User: The target is a type II toxin-antitoxin system MqsR family toxin from Leptospira.

Target sequence: MAPTYSLEKIKKLIRENKCGMTVSATKDAFEYFTLNQDEAIEEVLDLKKENFKKTMPSKQVVGLFQDVYKKSISGKDAYIKLQISKKGDAVIISFHDYT

Starting minibinder: MPKTIQDYAAEGLEDAQTLLRLFDEFDRLRAAIKRAGPENSAGLRIQLARVRATMKQYLARVAKPDRDQ

All structures and binding effects here are computed, not measured.

How does D27N+A60V+A63Y fare? Binder Asp27 hydrogen-bonds to target Asn36, while Ala60 and Ala63 graze target Lys27, and Ala63 also target Val23.

Expert: It ranks far worse than the start, with no reliable binding mode. Losing the aspartate's charge or adding bulk near target Lys27 could be responsible.

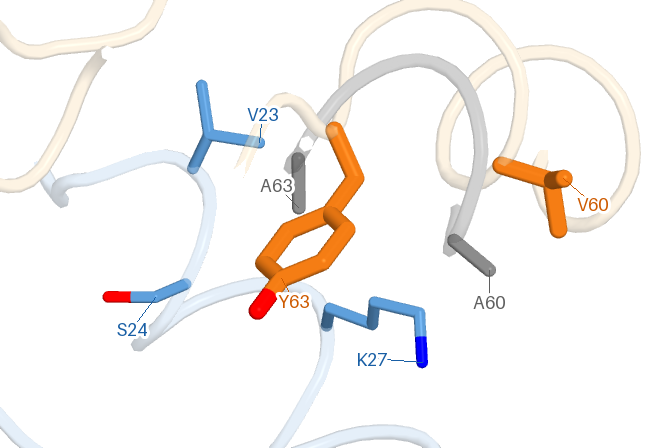
A63Y and A60V near target Val23, Ser24 and Lys27, with old side chains gray, new ones orange and target residues blue. Throughout, dashed lines are the polar contacts of just the one model drawn; some don't hold up in repeat predictions, and the text doesn't count them.

User: What about M1L+F26Y+L59A? Binder Met1 rests on target Val91, Phe26 on target Phe30 and Thr34, and Leu59 on target Lys27 and Phe30.

Expert: The combination is predicted to be very damaging, and the binder's placement becomes uncertain. Alanine may leave a gap beside target Phe30, though the changes cannot be separated.

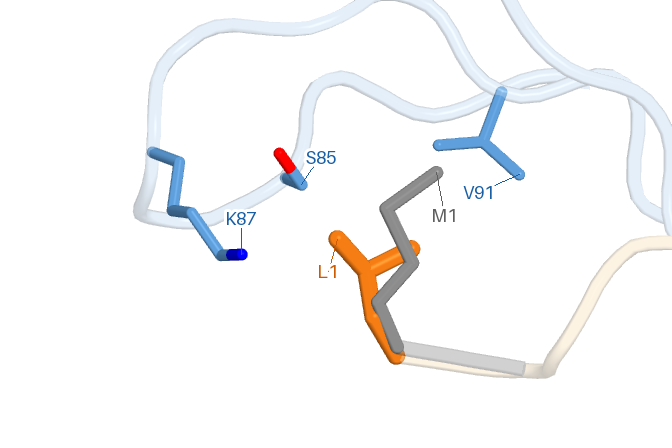
M1L beside target Ser85, Lys87 and Val91.

User: And R30K+N40S? Binder Arg30 forms a salt bridge with target Glu39, while binder Asn40 lies in a loop without lasting contact.

Expert: This ranks far worse, and no convincing complex emerges. Lysine keeps the charge but may lack the reach and hydrogen-bonding geometry of arginine. The loop change could also matter.

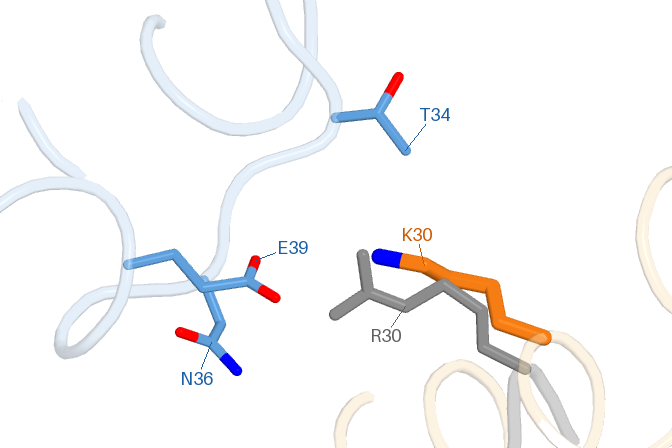
R30K with target Thr34, Asn36 and Glu39.

User: R52K+M55I+L59V alters three binder residues lying against target Phe30. Arg52 also hydrogen-bonds to target Thr34 and the Glu31 backbone. What happens?

Expert: The variant ranks far worse and cannot be placed reliably. Lysine offers fewer hydrogen-bonding options, and beta-branched isoleucine and valine may fit this third helix poorly.

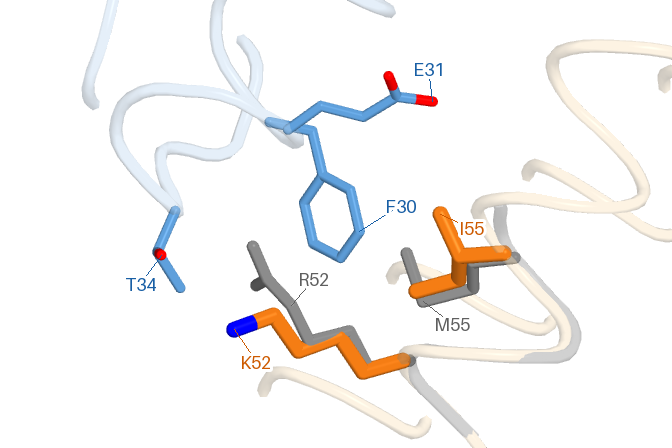
R52K and M55I laid onto the parent's pose, near target Phe30, Glu31 and Thr34.

User: How about M1E+F23Y+R30K? Binder Met1 contacts target Val91, Phe23 meets target Thr26, Phe30 and Asn36, and Arg30 pairs with target Glu39.

Expert: These changes are predicted to be severely damaging, leaving no trustworthy arrangement. Burying a tyrosine hydroxyl could be costly, as could disturbing the salt bridge.

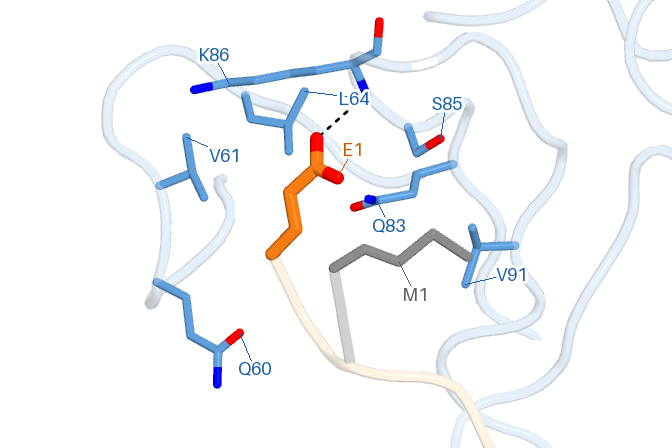
M1E near target Gln83, Ser85, Lys86 and Val91.

User: What does A60V+V62I+A63N do? Binder Val62 sits against target Val23, and both alanines brush target Lys27.

Expert: It ranks far worse, with the docking unresolved. All three side chains grow and are replaced within one short helical stretch, so crowding or a less stable helix is plausible.

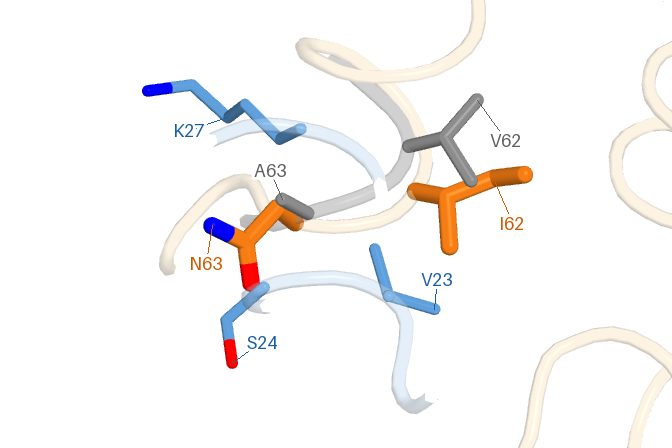
A63N and V62I beside target Val23, Ser24 and Lys27.

User: And Q6A+F23L+R30K? Binder Gln6 hydrogen-bonds to target Gln37, Phe23 adjoins target Phe30, and Arg30 bridges to target Glu39.

Expert: The ranking is far worse, without a dependable pose. Alanine cannot make the side-chain hydrogen bond, and leucine gives up an aromatic face. R30K is again a suspect, but never appears alone.

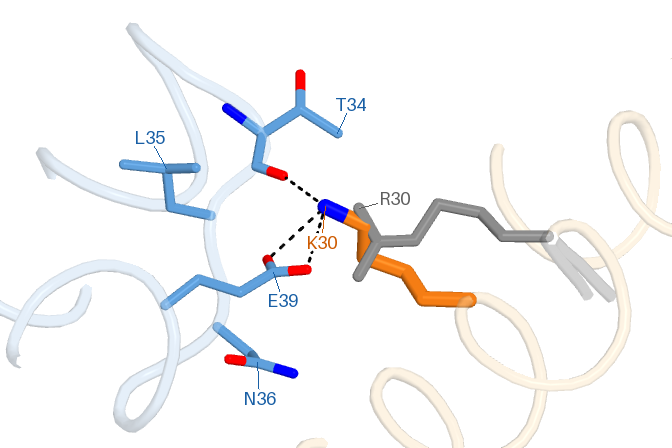
R30K near target Thr34, Leu35, Asn36 and Glu39.

User: What about T4F+Y8I+A63L? Binder Tyr8 leans on target Val23, which binder Thr4 and Ala63 only skim.

Expert: This set is predicted to be highly damaging, and its contacts are uncertain. Extra hydrophobic bulk nearby may not replace the fit of the tyrosine ring.

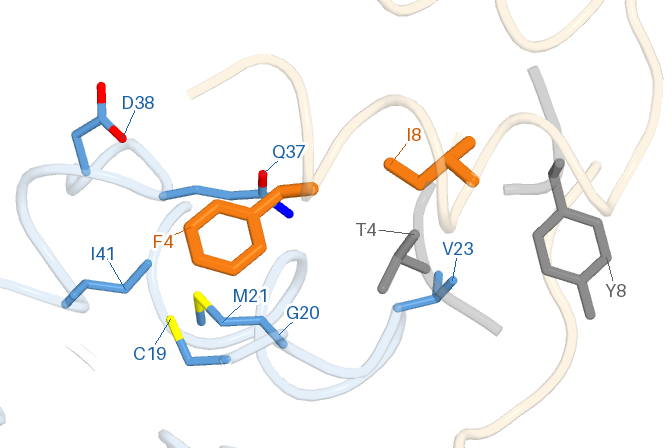
T4F and Y8I laid onto the parent's pose, near target Gly20, Met21 and Val23.

User: How does I5V+Y8F+F23W do? Binder Ile5 and Tyr8 touch target Val23, Ile5 and Phe23 share target Thr26, and Phe23 also meets target Phe30.

Expert: Though chemically conservative, it ranks far worse and has no clear binding mode. Valine may be too short, tryptophan too large, or the tyrosine hydroxyl useful.

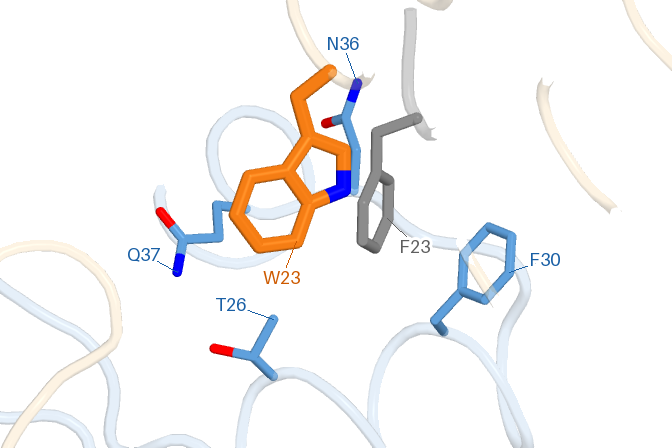
F23W among target Thr26, Phe30, Asn36 and Gln37.

User: And M1Q+L29I? Binder Met1 rests on target Val91, while binder Leu29 has no persistent target contact.

Expert: This variant ranks better and becomes the parent sequence. Gln1 hydrogen-bonds to target Ser85, and Ile29 stays off the interface. An amide probably suits this polar edge, although Ile29 might contribute through the binder's fold.

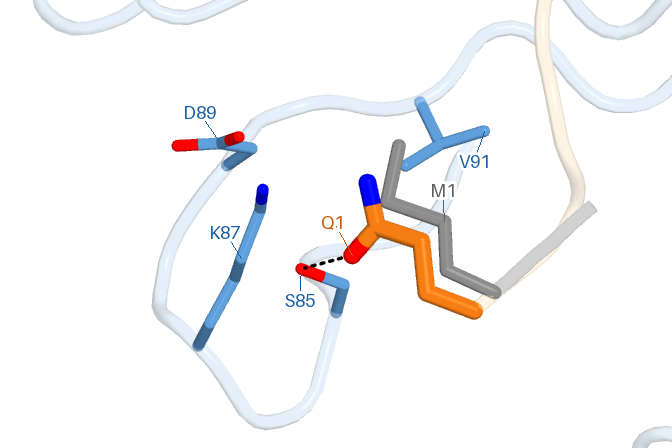
M1Q with target Ser85, Lys87, Asp89 and Val91.

User: What about A63D+R67K+D68N? Binder Ala63 lightly touches target Val23 and Lys27, and the other two have no regular partner on the target.

Expert: Against the new parent sequence it ranks far worse. No reliable complex is predicted, so contacts cannot explain the drop.

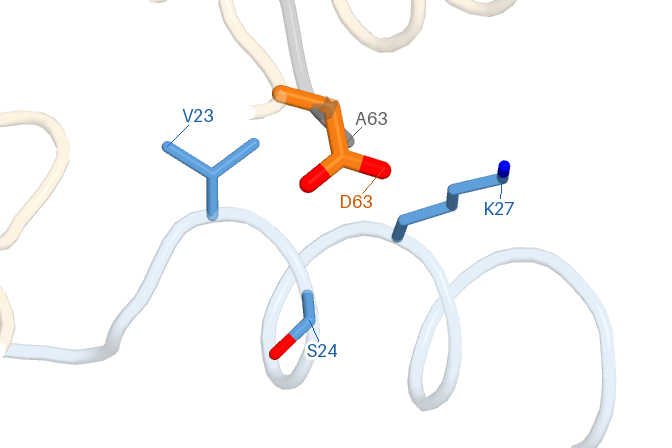
A63D near target Val23, Ser24 and Lys27.

User: And E39A+A63D? This pairs the same change at Ala63 with one at the binder's own Glu39, a loop residue without stable target contact.

Expert: It too is predicted to be very damaging. Asp63 nevertheless lies against target Val23, Ser24 and Lys27, forming a salt bridge with the lysine, while Ala39 stays uninvolved. These attractive-looking contacts do not account for the result.

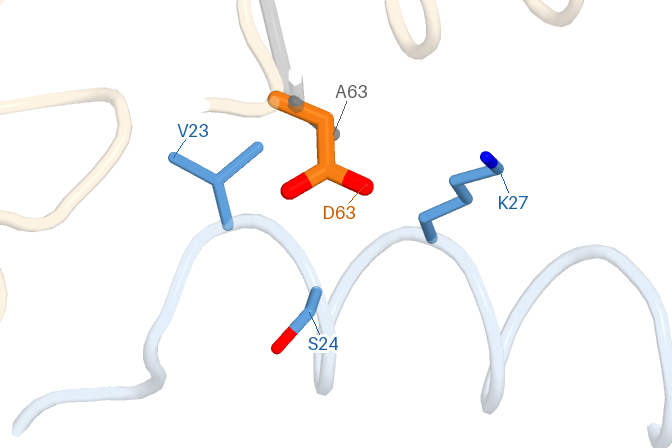
A63D beside target Val23, Ser24 and Lys27.

User: How does E39A+Q47E+K56L compare? Binder Lys56 only grazes target Glu31 in the parent sequence, and binder Glu39 and Gln47 make no consistent contact.

Expert: It is predicted to be advantageous, and all three changes enter the parent sequence. Leu56 settles against target Phe30 and Glu31, while the other two remain off the interface. Added hydrophobic cover for the target's ring is a likely reason, though K56L is not isolated.

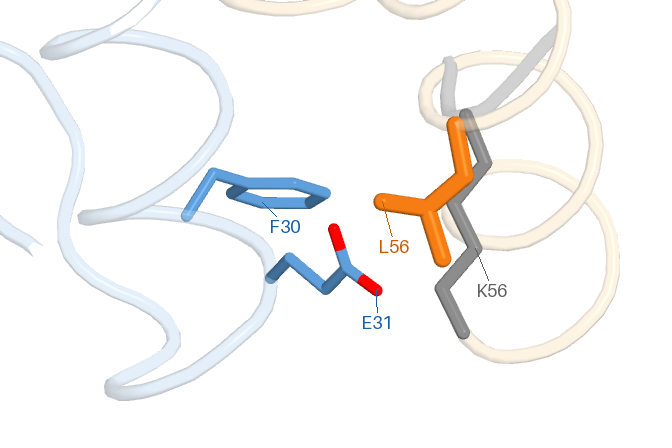
K56L with target Phe30 and Glu31.

User: What about A63D+P65V+R67K? Binder Ala63 skims target Val23 and Lys27, while binder Pro65 and Arg67 lack lasting contacts.

Expert: This ranks better and is carried forward as the parent sequence. Asp63 lies against target Ser24 and Lys27, Lys67 brushes target Ser24, and Val65 makes no stable contact. Elsewhere, binder Asp66 reaches target Val23, and Gln1 gains a hydrogen bond to target Asp89. Removing proline may regularize the helix end. Since A63D also occurs in two much poorer variants, its value seems to depend on context.

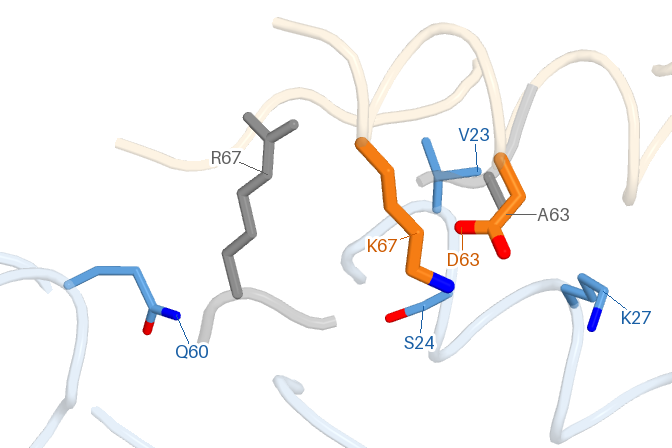
A63D and R67K near target Val23, Ser24, Lys27 and Gln60.

User: And P2Y+E47Q+L56K? Binder Pro2 contacts target Thr22 and Val91, Leu56 covers target Phe30 and Glu31, and binder Glu47 is off the interface.

Expert: The changes are predicted to be tolerated, ranking about level, so the parent sequence stays. Tyr2 additionally reaches target Gly20 and Met21, and binder Arg52 adds packing against target Thr34. However, Lys56 keeps only target Glu31, binder Gln1 loses its hydrogen bonds, and Thr4 leaves target Gly20. Gains and losses may cancel.

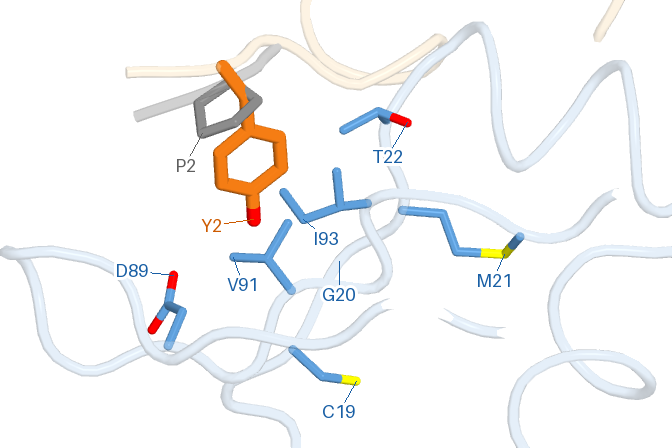
P2Y among target Gly20, Met21, Thr22 and Val91.

User: What does R52D+M55L+L56N do? All three binder residues touch target Phe30, and Arg52 hydrogen-bonds to target Thr34 and the backbone of Phe30 and Glu31.

Expert: It ranks worse. Each replacement still touches target Phe30, but the arginine's hydrogen bonds vanish, as do binder contacts with target Asp89, Gly20 and Ser24 from Gln1, Thr4 and Asp63. Aspartate is short and cannot donate to backbone carbonyls, which probably contributes.

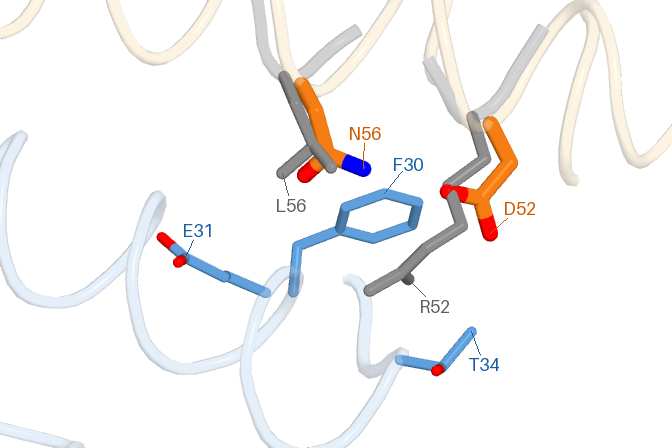
R52D and L56N beside target Phe30, Glu31 and Thr34.

User: How about R52N+M55Q+L56K, at the same binder positions around target Phe30?

Expert: That ranks far worse, and the binder shifts. Asn52 only grazes target Phe30, Gln55 and Lys56 disengage, and binder Phe23 leaves the ring. Binder Gln1 loses its hydrogen bonds as residues 4 to 6 gain contacts with target Gly20 and Met21. An entirely polar set seems unable to hold this aromatic patch.

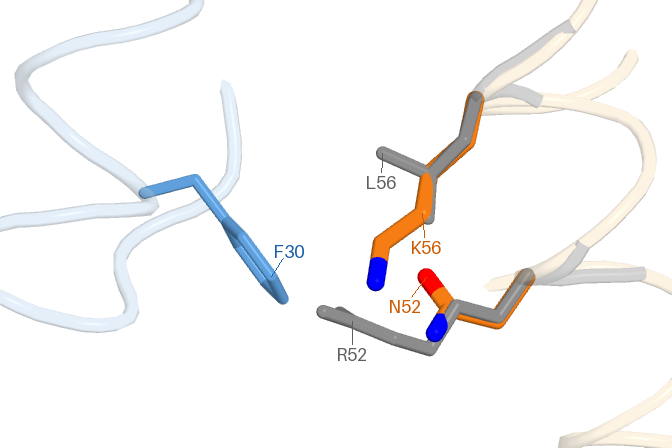
R52N and L56K near target Phe30, with the parent binder laid onto the new pose.

User: And F26Q+D66I? Binder Phe26 lies against target Phe30 and Thr34, and Asp66 against target Val23.

Expert: The pair is predicted to be strongly damaging, with no credible placement. Losing aromatic packing is a plausible cause, although D66I may share the blame.

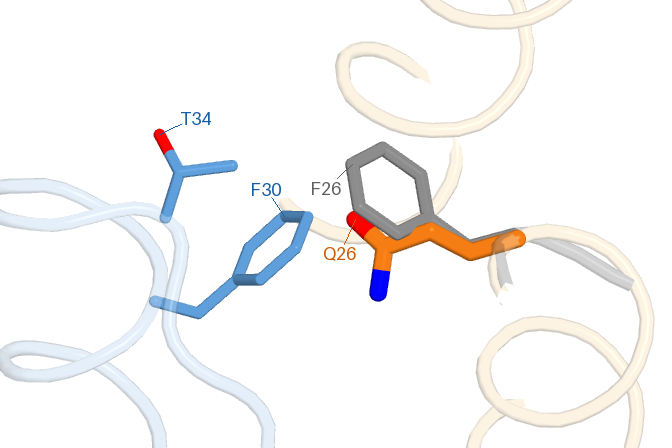
F26Q laid onto the parent's pose, beside target Phe30 and Thr34.

User: Which design ranks best overall, and what does this target want?

Expert: The best carries M1Q+L29I+E39A+Q47E+K56L+A63D+P65V+R67K. It ranks far better than the start and has a confidently predicted interface.

Final sequence: QPKTIQDYAAEGLEDAQTLLRLFDEFDRIRAAIKRAGPANSAGLRIELARVRATMLQYLARVDKVDKDQ

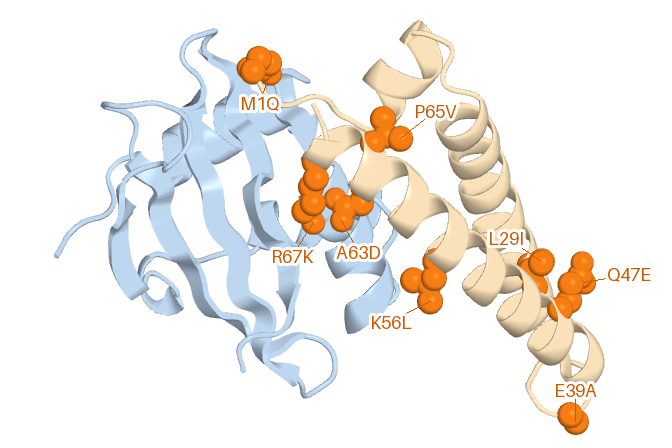
The final complex, with the target pale blue, the binder pale orange and side chains that differ from the start as orange spheres.

The predictions favor a hydrophobic cluster around target Phe30, built from binder Phe23, Phe26, Met55, Leu56 and Leu59, although lysine at 56 is tolerated in one combination. A second patch, target Val23, is covered by binder Ile5, Tyr8 and Val62, with Asp66 alongside.

Around these patches, they favor well-placed polar groups: binder Arg52 for target Thr34 and the nearby backbone, Arg30 for target Glu39, Asp27 for target Asn36, Gln6 for target Gln37, and Gln1 for target Ser85 and Asp89. Binder Asp63 is favored only in a background that also replaces Pro65.

They disfavor shrinking the hydrophobic cluster or making it broadly polar, and variants replacing either interface arginine or either interface phenylalanine rank worse even when the substitute is similar. Because every variant combines changes, these preferences are firmer for groups of residues than for any single position.